# Mutating a minibinder against a glycosyltransferase-like domain

The target was the glycosyltransferase subfamily 4-like N-terminal domain-containing protein from the Parcubacteria group.

Target sequence: MKIVIATPLYPPDIGDPAPYVKELAKRLAENDEVTVVSYGRLPEKVFGASFVSIEKRHPLPLRLLRFTIALFRATRKADVLYAENGASVELPAGIVALLTKKPLVLHIGDKVAQDKAESGVLLRSIHTFAHGRARKVIQIIPKTRPEILPFTERPDAEFDAYERSWNTHIHELEEIFTHGT

Starting binder sequence: QEFDFDGFFEFFAKNEKGFKKFEKFVLEELKEDDDDDDEDREEAKAVVEAFLSFFYDIYKKNQ

Predicted starting complex, target first:
Amino acid sequence: MKIVIATPLYPPDIGDPAPYVKELAKRLAENDEVTVVSYGRLPEKVFGASFVSIEKRHPLPLRLLRFTIALFRATRKADVLYAENGASVELPAGIVALLTKKPLVLHIGDKVAQDKAESGVLLRSIHTFAHGRARKVIQIIPKTRPEILPFTERPDAEFDAYERSWNTHIHELEEIFTHGT
Amino acid sequence: QEFDFDGFFEFFAKNEKGFKKFEKFVLEELKEDDDDDDEDREEAKAVVEAFLSFFYDIYKKNQ
């Protein structure tokens, strides 16, 4: 299926959800068409995925509009929009879901951004708008990659648990993208 | 912090002059950055109208 991922951060930018989105895109691209729409510059490419980035140097209104236009162009050709939370993505994603009538899956993976959504009328309105447009809202995060020590005997077991957590997460997302649950 | 909506809302959504400045800024920036493709222009216009509608609704609710 054709999947668009909207994210406020993507490598080389540092912070959540950047590493999660890169790993997600890598794994989804094995069996799906993936386009990542992000803010920043020089997105770290992943084999089999397409990338669109909006430079943060633009004034805030222009940056939001350029992101929304890029997201609209990608999503109208896609089957599903998967959006990370945060006002800079939630407002564009809600607008795009409204205009394209494509299903929106909202991922609440950033607790700080979620707490900020309760701090004022505008941020609450944006979050409420995006939440109301979402077919599904999820909060599941797979295990982080285990630290690899040079000589430990159990790095394989921890790596296996990490891989199983990701495989489960991908399977659950693809079920949601296909069936809306 | 990637986006500071609080200052934006205070100035633009609660102030008719602020909303009009925002509308004008958005329309001028899109005009200058548009490619020549007619489909691209219509898509950008649809996005701009949706943004303006969203902020106008917030403005009305807070009168």

All structures and effects on binding described here were computed, not measured.

## Trial 1: Val47 to Thr

Changing Val47 to Thr, in the binder's third helix, was predicted to be deleterious. Valine had rested against target Thr68, Ile69 and Phe72, whereas the mutant could not be placed reliably on the target. Threonine has a similar shape but swaps a methyl for a hydroxyl, which probably suited this largely nonpolar patch poorly.

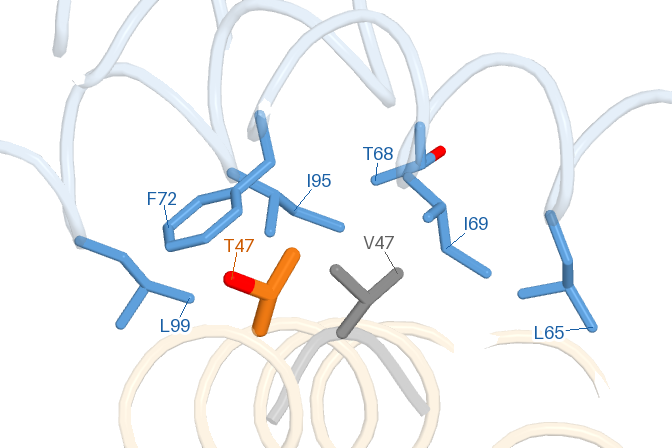
Val47 to Thr near target Thr68, Ile69 and Phe72, with the old side chain gray, the new one orange and target residues blue. These views use one predicted model apiece and draw its polar contacts as dashes; only those that persist from model to model count as bonds in the text.

## Trial 2: Phe22 to Leu

In the binder's second helix, Phe22 to Leu was computed to be neutral. Both side chains touched target Pro61, so an aromatic ring appeared unnecessary for that contact. The starting design remained the current lead.

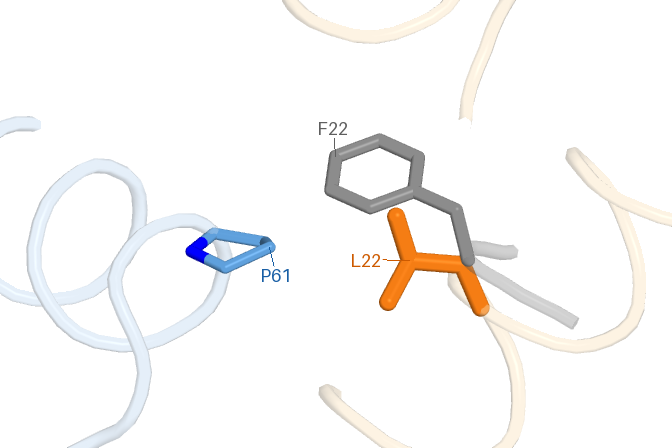
Phe22 to Leu beside target Pro61, with the old binder laid onto the new pose.

## Trial 3: Phe9 to Leu

Phe9 to Leu, in the first helix, left the ranking essentially unchanged and was not kept. The position lost its contact with target Leu122, while binder Glu2 gained a salt bridge to target Lys116 and binder Phe22 reached target Leu65. Either these gains compensated or the ring had contributed little.

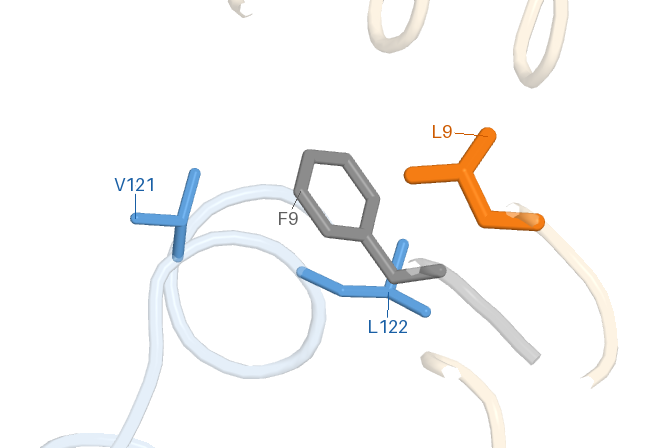
Phe9 to Leu near target Val121 and Leu122.

## Trial 4: Phe9 to Glu

Phe9 to Glu was predicted to be beneficial, and this design became the current lead. Glutamate kept the contact with target Leu122, also touched Val121 and formed a hydrogen bond to the Val121 backbone. Binder Phe54 additionally met target Ser125. A carboxylate can accept hydrogen bonds from exposed amides at the start of a helix, a plausible advantage over phenylalanine and leucine here.

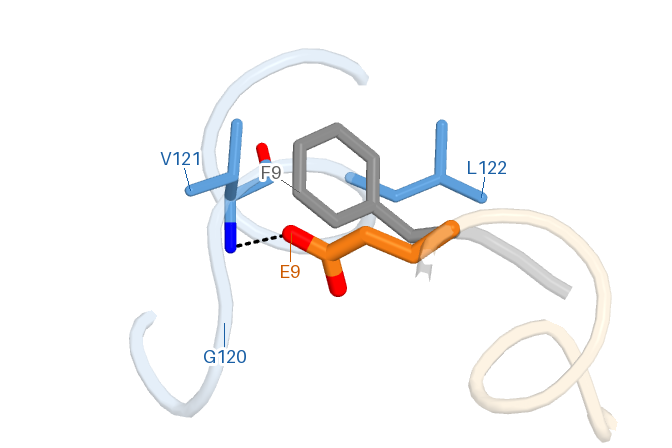
Phe9 to Glu beside target Gly120, Val121 and Leu122.

## Trial 5: Asp35 to Pro

Asp35 to Pro, in the loop between the binder's second and third helices, ranked level with the current lead and was set aside. Neither residue made lasting contact with the target, which may explain the tolerance. Binder Phe8 lost touch with target Pro61 at no apparent cost.

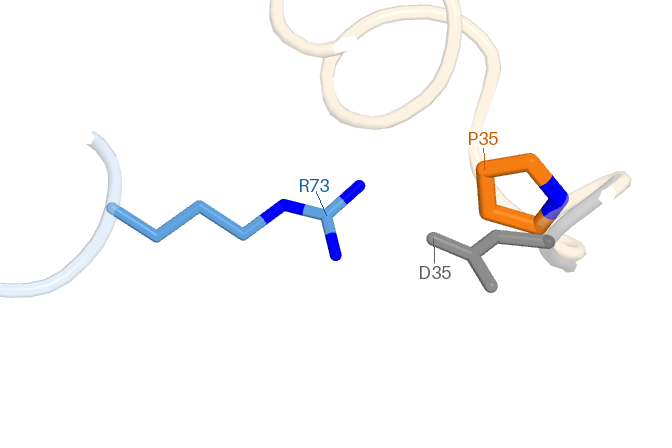
Asp35 to Pro, shown with target Arg73.

## Trial 6: Asp4 to Glu

Asp4 to Glu gave a design expected to be a stronger binder, and it became the current lead, retaining Glu9. In the first helix, aspartate had only grazed target Leu60, but glutamate formed a salt bridge with target Arg63. One extra methylene probably brought the same charge within reach of a partner.

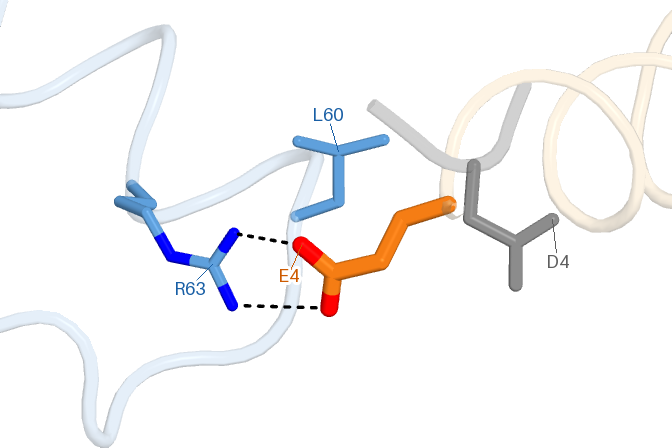
Asp4 to Glu near target Leu60 and Arg63.

## Trial 7: Phe8 to His

With Phe8 changed to His in the first helix, the design ranked lower. Phenylalanine had spanned target Leu60, Pro61 and Leu122, while histidine retained only Leu60. The smaller, more polar ring seemed a poorer cover for this hydrophobic surface, despite a new hydrogen bond from binder Gln1 to target Ser88.

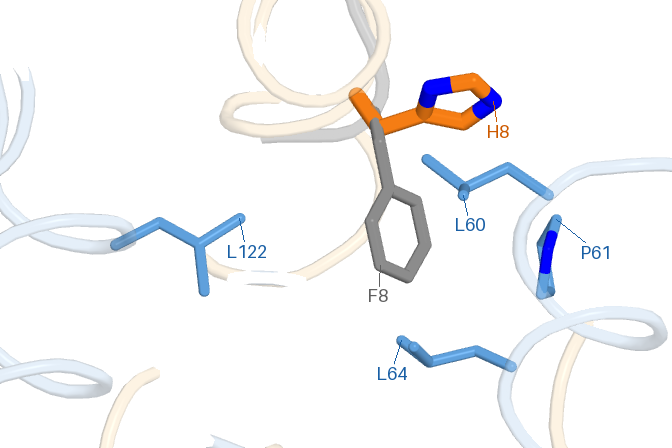
Phe8 to His among target Leu60, Pro61, Leu64 and Leu122.

## Trial 8: Val47 to Ile

Val47 to Ile was computed to be highly unfavorable. Isoleucine kept target Phe72 and reached Leu99, but lost Thr68 and Ile69, and the binder shifted on the target. New contacts formed with target Ser88 and Leu65, while binder Glu4 lost its salt bridge and binder Phe8 and Phe12 left target Leu122. Together with the threonine result, this suggested a site sensitive to both size and polarity.

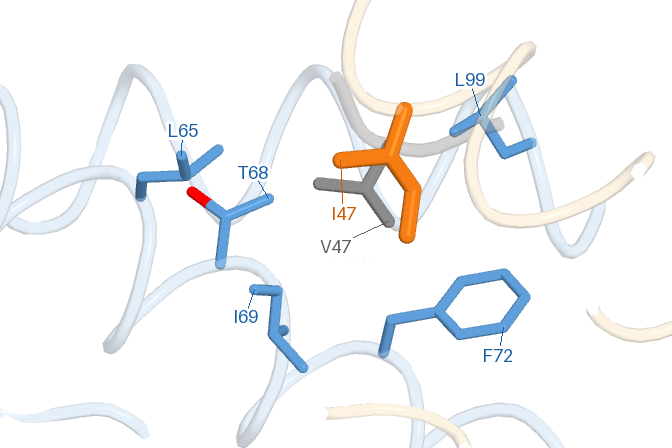
Val47 to Ile near target Thr68, Ile69, Phe72 and Leu99.

## Trial 9: Glu2 to Ser

Glu2 to Ser, near the binder's N-terminus, made binding less likely, by the model. Glutamate had lain against target Gly86, Ala87 and Lys116 and hydrogen-bonded to the Ala87 backbone. Serine, probably too short, merely brushed target Lys116 and Leu123. Binder Asp33 gained a salt bridge to target Arg66, but binder Phe12 lost target Leu122.

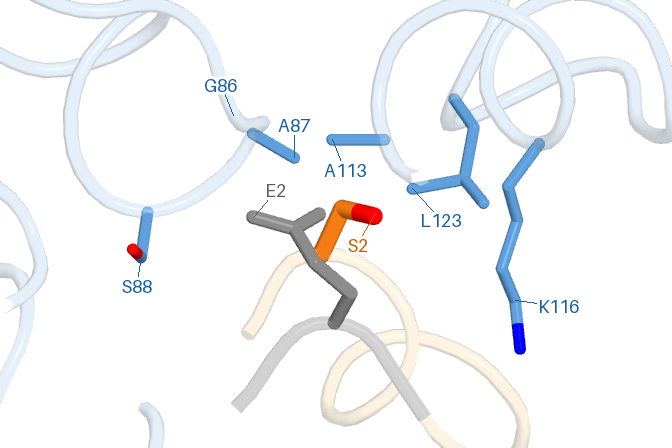
Glu2 to Ser near target Gly86, Ala87, Lys116 and Leu123.

## Trial 10: Glu9 to Asp

Shortening Glu9 to Asp was predicted to be deleterious. In the current lead, glutamate hydrogen-bonded to the backbone of target Val121 and Leu122. Aspartate still touched Leu122 but made neither bond, and binder Phe8, Phe12 and Glu29 also lost hydrophobic contacts. Charge alone was apparently insufficient without glutamate's reach.

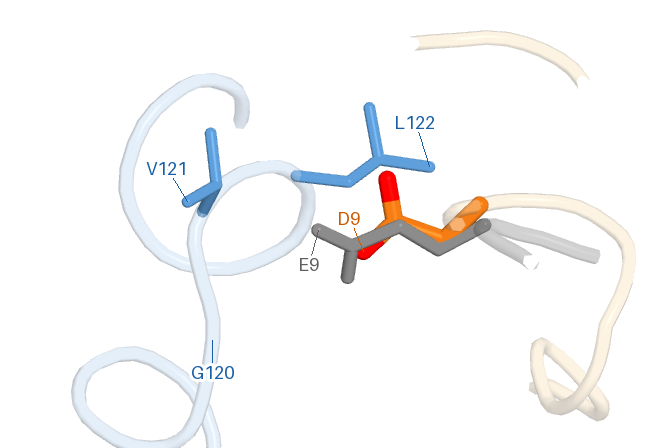
Glu9 to Asp beside target Gly120, Val121 and Leu122.

## Trial 11: Glu9 to Tyr

The Glu9 to Tyr mutant was expected to be a much weaker binder. Tyrosine also touched target Leu122 without the backbone hydrogen bonds. Binder Phe8 and Phe12 lost that leucine and binder Phe25 lost target Pro61, against gains at target Leu65, Arg66 and Leu91. Of the residues tried here, only glutamate bonded to the backbone, the likeliest reason for its advantage.

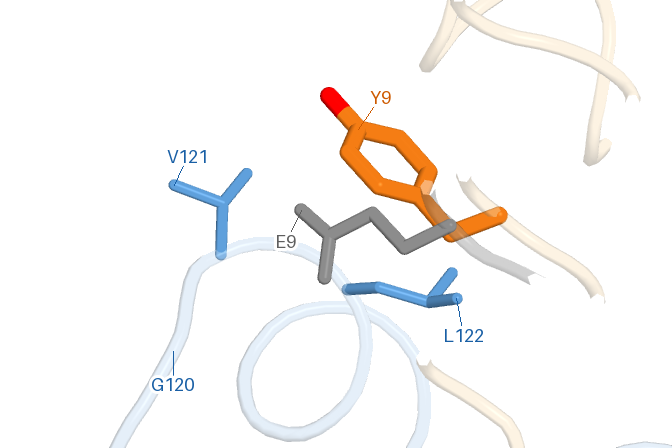
Glu9 to Tyr beside target Gly120, Val121 and Leu122.

## Trial 12: Ile58 to Leu

Ile58 to Leu, late in the third helix, ranked below the current lead. The side chain moved from target Ser125 to Leu122, while binder Phe12 and Phe55 lost contact with Leu122 and binder Glu29 with target Leu65. The two isomers branch differently, and leucine may have intruded on space its neighbors had used.

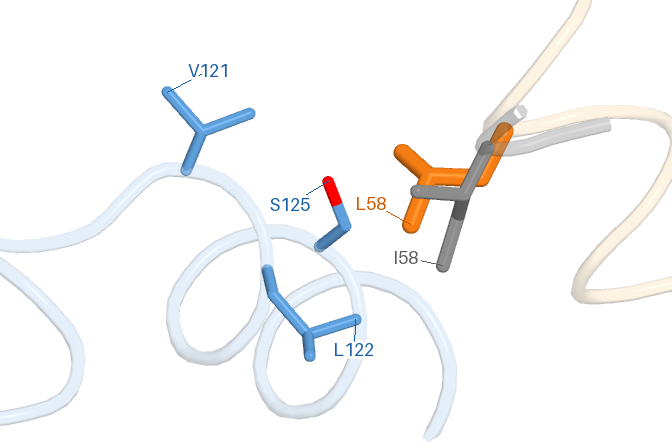
Ile58 to Leu near target Val121, Leu122 and Ser125.

## Trial 13: Glu29 to Gln

In the second helix, Glu29 to Gln was computed to be unfavorable. Glutamine preserved the contacts with target Leu62 and Leu65 but not the salt bridge to Arg66. Since the two side chains are nearly identical in size, the missing charge was the probable cause.

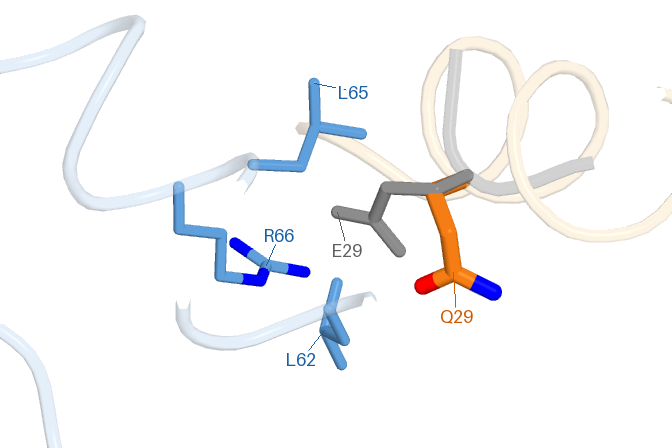
Glu29 to Gln beside target Leu62, Leu65 and Arg66.

## Trial 14: Ala50 to Leu

Ala50 to Leu, in the third helix, was predicted to be strongly deleterious. Alanine had touched target Leu99, and leucine extended to Ile95 and Leu98 as well. The broader contact did not explain the result, though the larger side chain may have crowded a closely fitting surface.

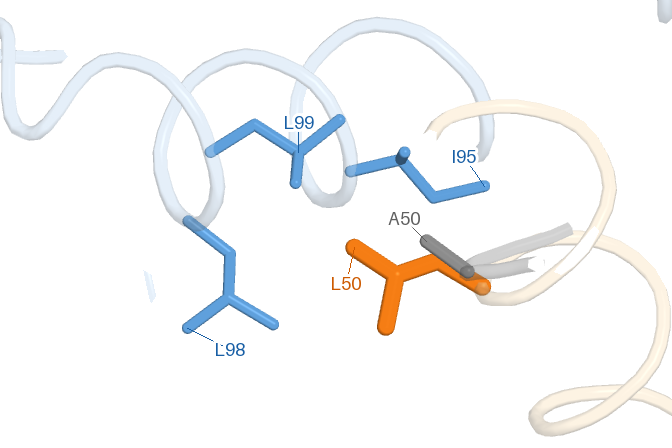
Ala50 to Leu against target Ile95, Leu98 and Leu99.

## Trial 15: Phe25 to Leu

Phe25 to Leu, in the second helix, ranked far higher and joined Glu4 and Glu9 in the current lead. Both residues lay against target Pro61 and Leu62, so the contacts did not account for the gain. Leucine may have fitted that surface more comfortably or better supported the binder's helix.

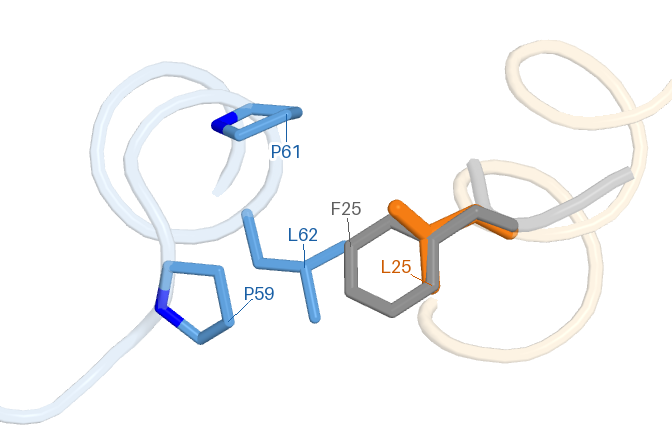
Phe25 to Leu near target Pro59, Pro61 and Leu62.

## Trial 16: Ala46 to Phe

The model judged Ala46 to Phe neutral, so the current lead stood. From the third helix, alanine had scarcely reached target Leu99, whereas phenylalanine met both Phe72 and Leu99. Binder Phe8 also gained target Leu64. There seemed to be room for a ring, but filling it brought no predicted benefit.

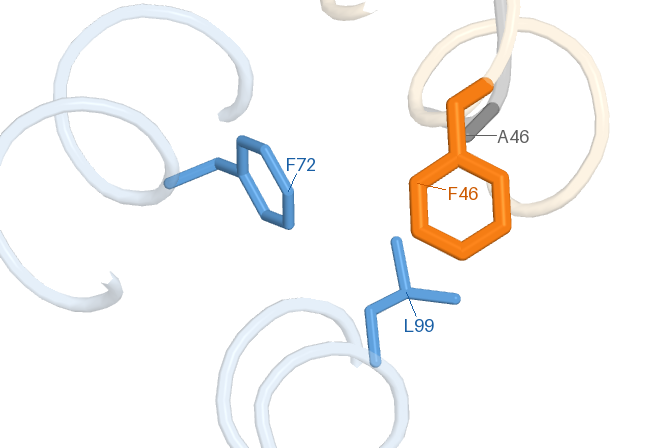
Ala46 to Phe near target Phe72 and Leu99.

## Trial 17: Glu29 to Trp

Glu29 to Trp made the design far less likely to bind, by the model. Tryptophan kept contact with target Leu62, Leu65 and Arg66 and added Ile69, but gave up the Arg66 salt bridge. Binder Glu2 traded target Lys116 for Gly86 and Ser88, and binder Phe12 lost target Leu122. As with glutamine, the lost charge probably mattered, and bulk may have deepened the penalty.

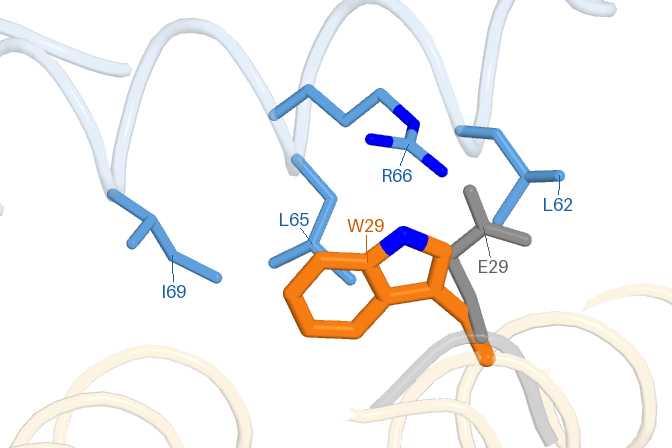
Glu29 to Trp among target Leu62, Leu65, Arg66 and Ile69.

## The final design

The best design carried Asp4 to Glu, Phe9 to Glu and Phe25 to Leu. It ranked far above the starting binder, and its interface was predicted with confidence.

Final binder sequence: QEFEFDGFEEFFAKNEKGFKKFEKLVLEELKEDDDDDDEDREEAKAVVEAFLSFFYDIYKKNQ

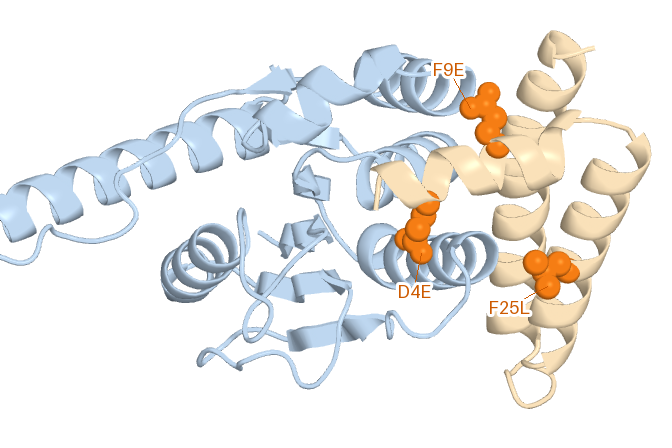
The final complex, with the target pale blue, the binder pale orange and the side chains at mutated positions 4, 9 and 25 as orange spheres.

## What this target wants from a binder

The predictions favored a closely fitted hydrophobic core. On the binder, that meant Phe8 over target Leu60, Pro61 and Leu122, Leu25 against Pro61 and Leu62, Val47 against Thr68, Ile69 and Phe72, a small Ala50 at Leu99, and Ile58 at Ser125. Binder Phe5, Phe51, Phe54 and Phe55 also covered the target's nonpolar face, although they were never mutated.

Around that core, the model preferred glutamates with enough reach: binder Glu4 for target Arg63, Glu29 for Arg66, Glu9 for the backbone around Leu122, and Glu2 near Lys116. Untested acidic residues, including binder Asp36, Glu39 and Glu43, paired with target Arg73 and Arg76. Binder positions 22, 35 and 46 tolerated the substitutions tried.

The predictions argued against shortening or neutralizing those glutamates, adding polarity at binder positions 8 and 47, enlarging positions 47 and 50, or changing the branching at 58. Extra hydrophobic contact alone did not improve the ranking at positions 29, 46 or 50.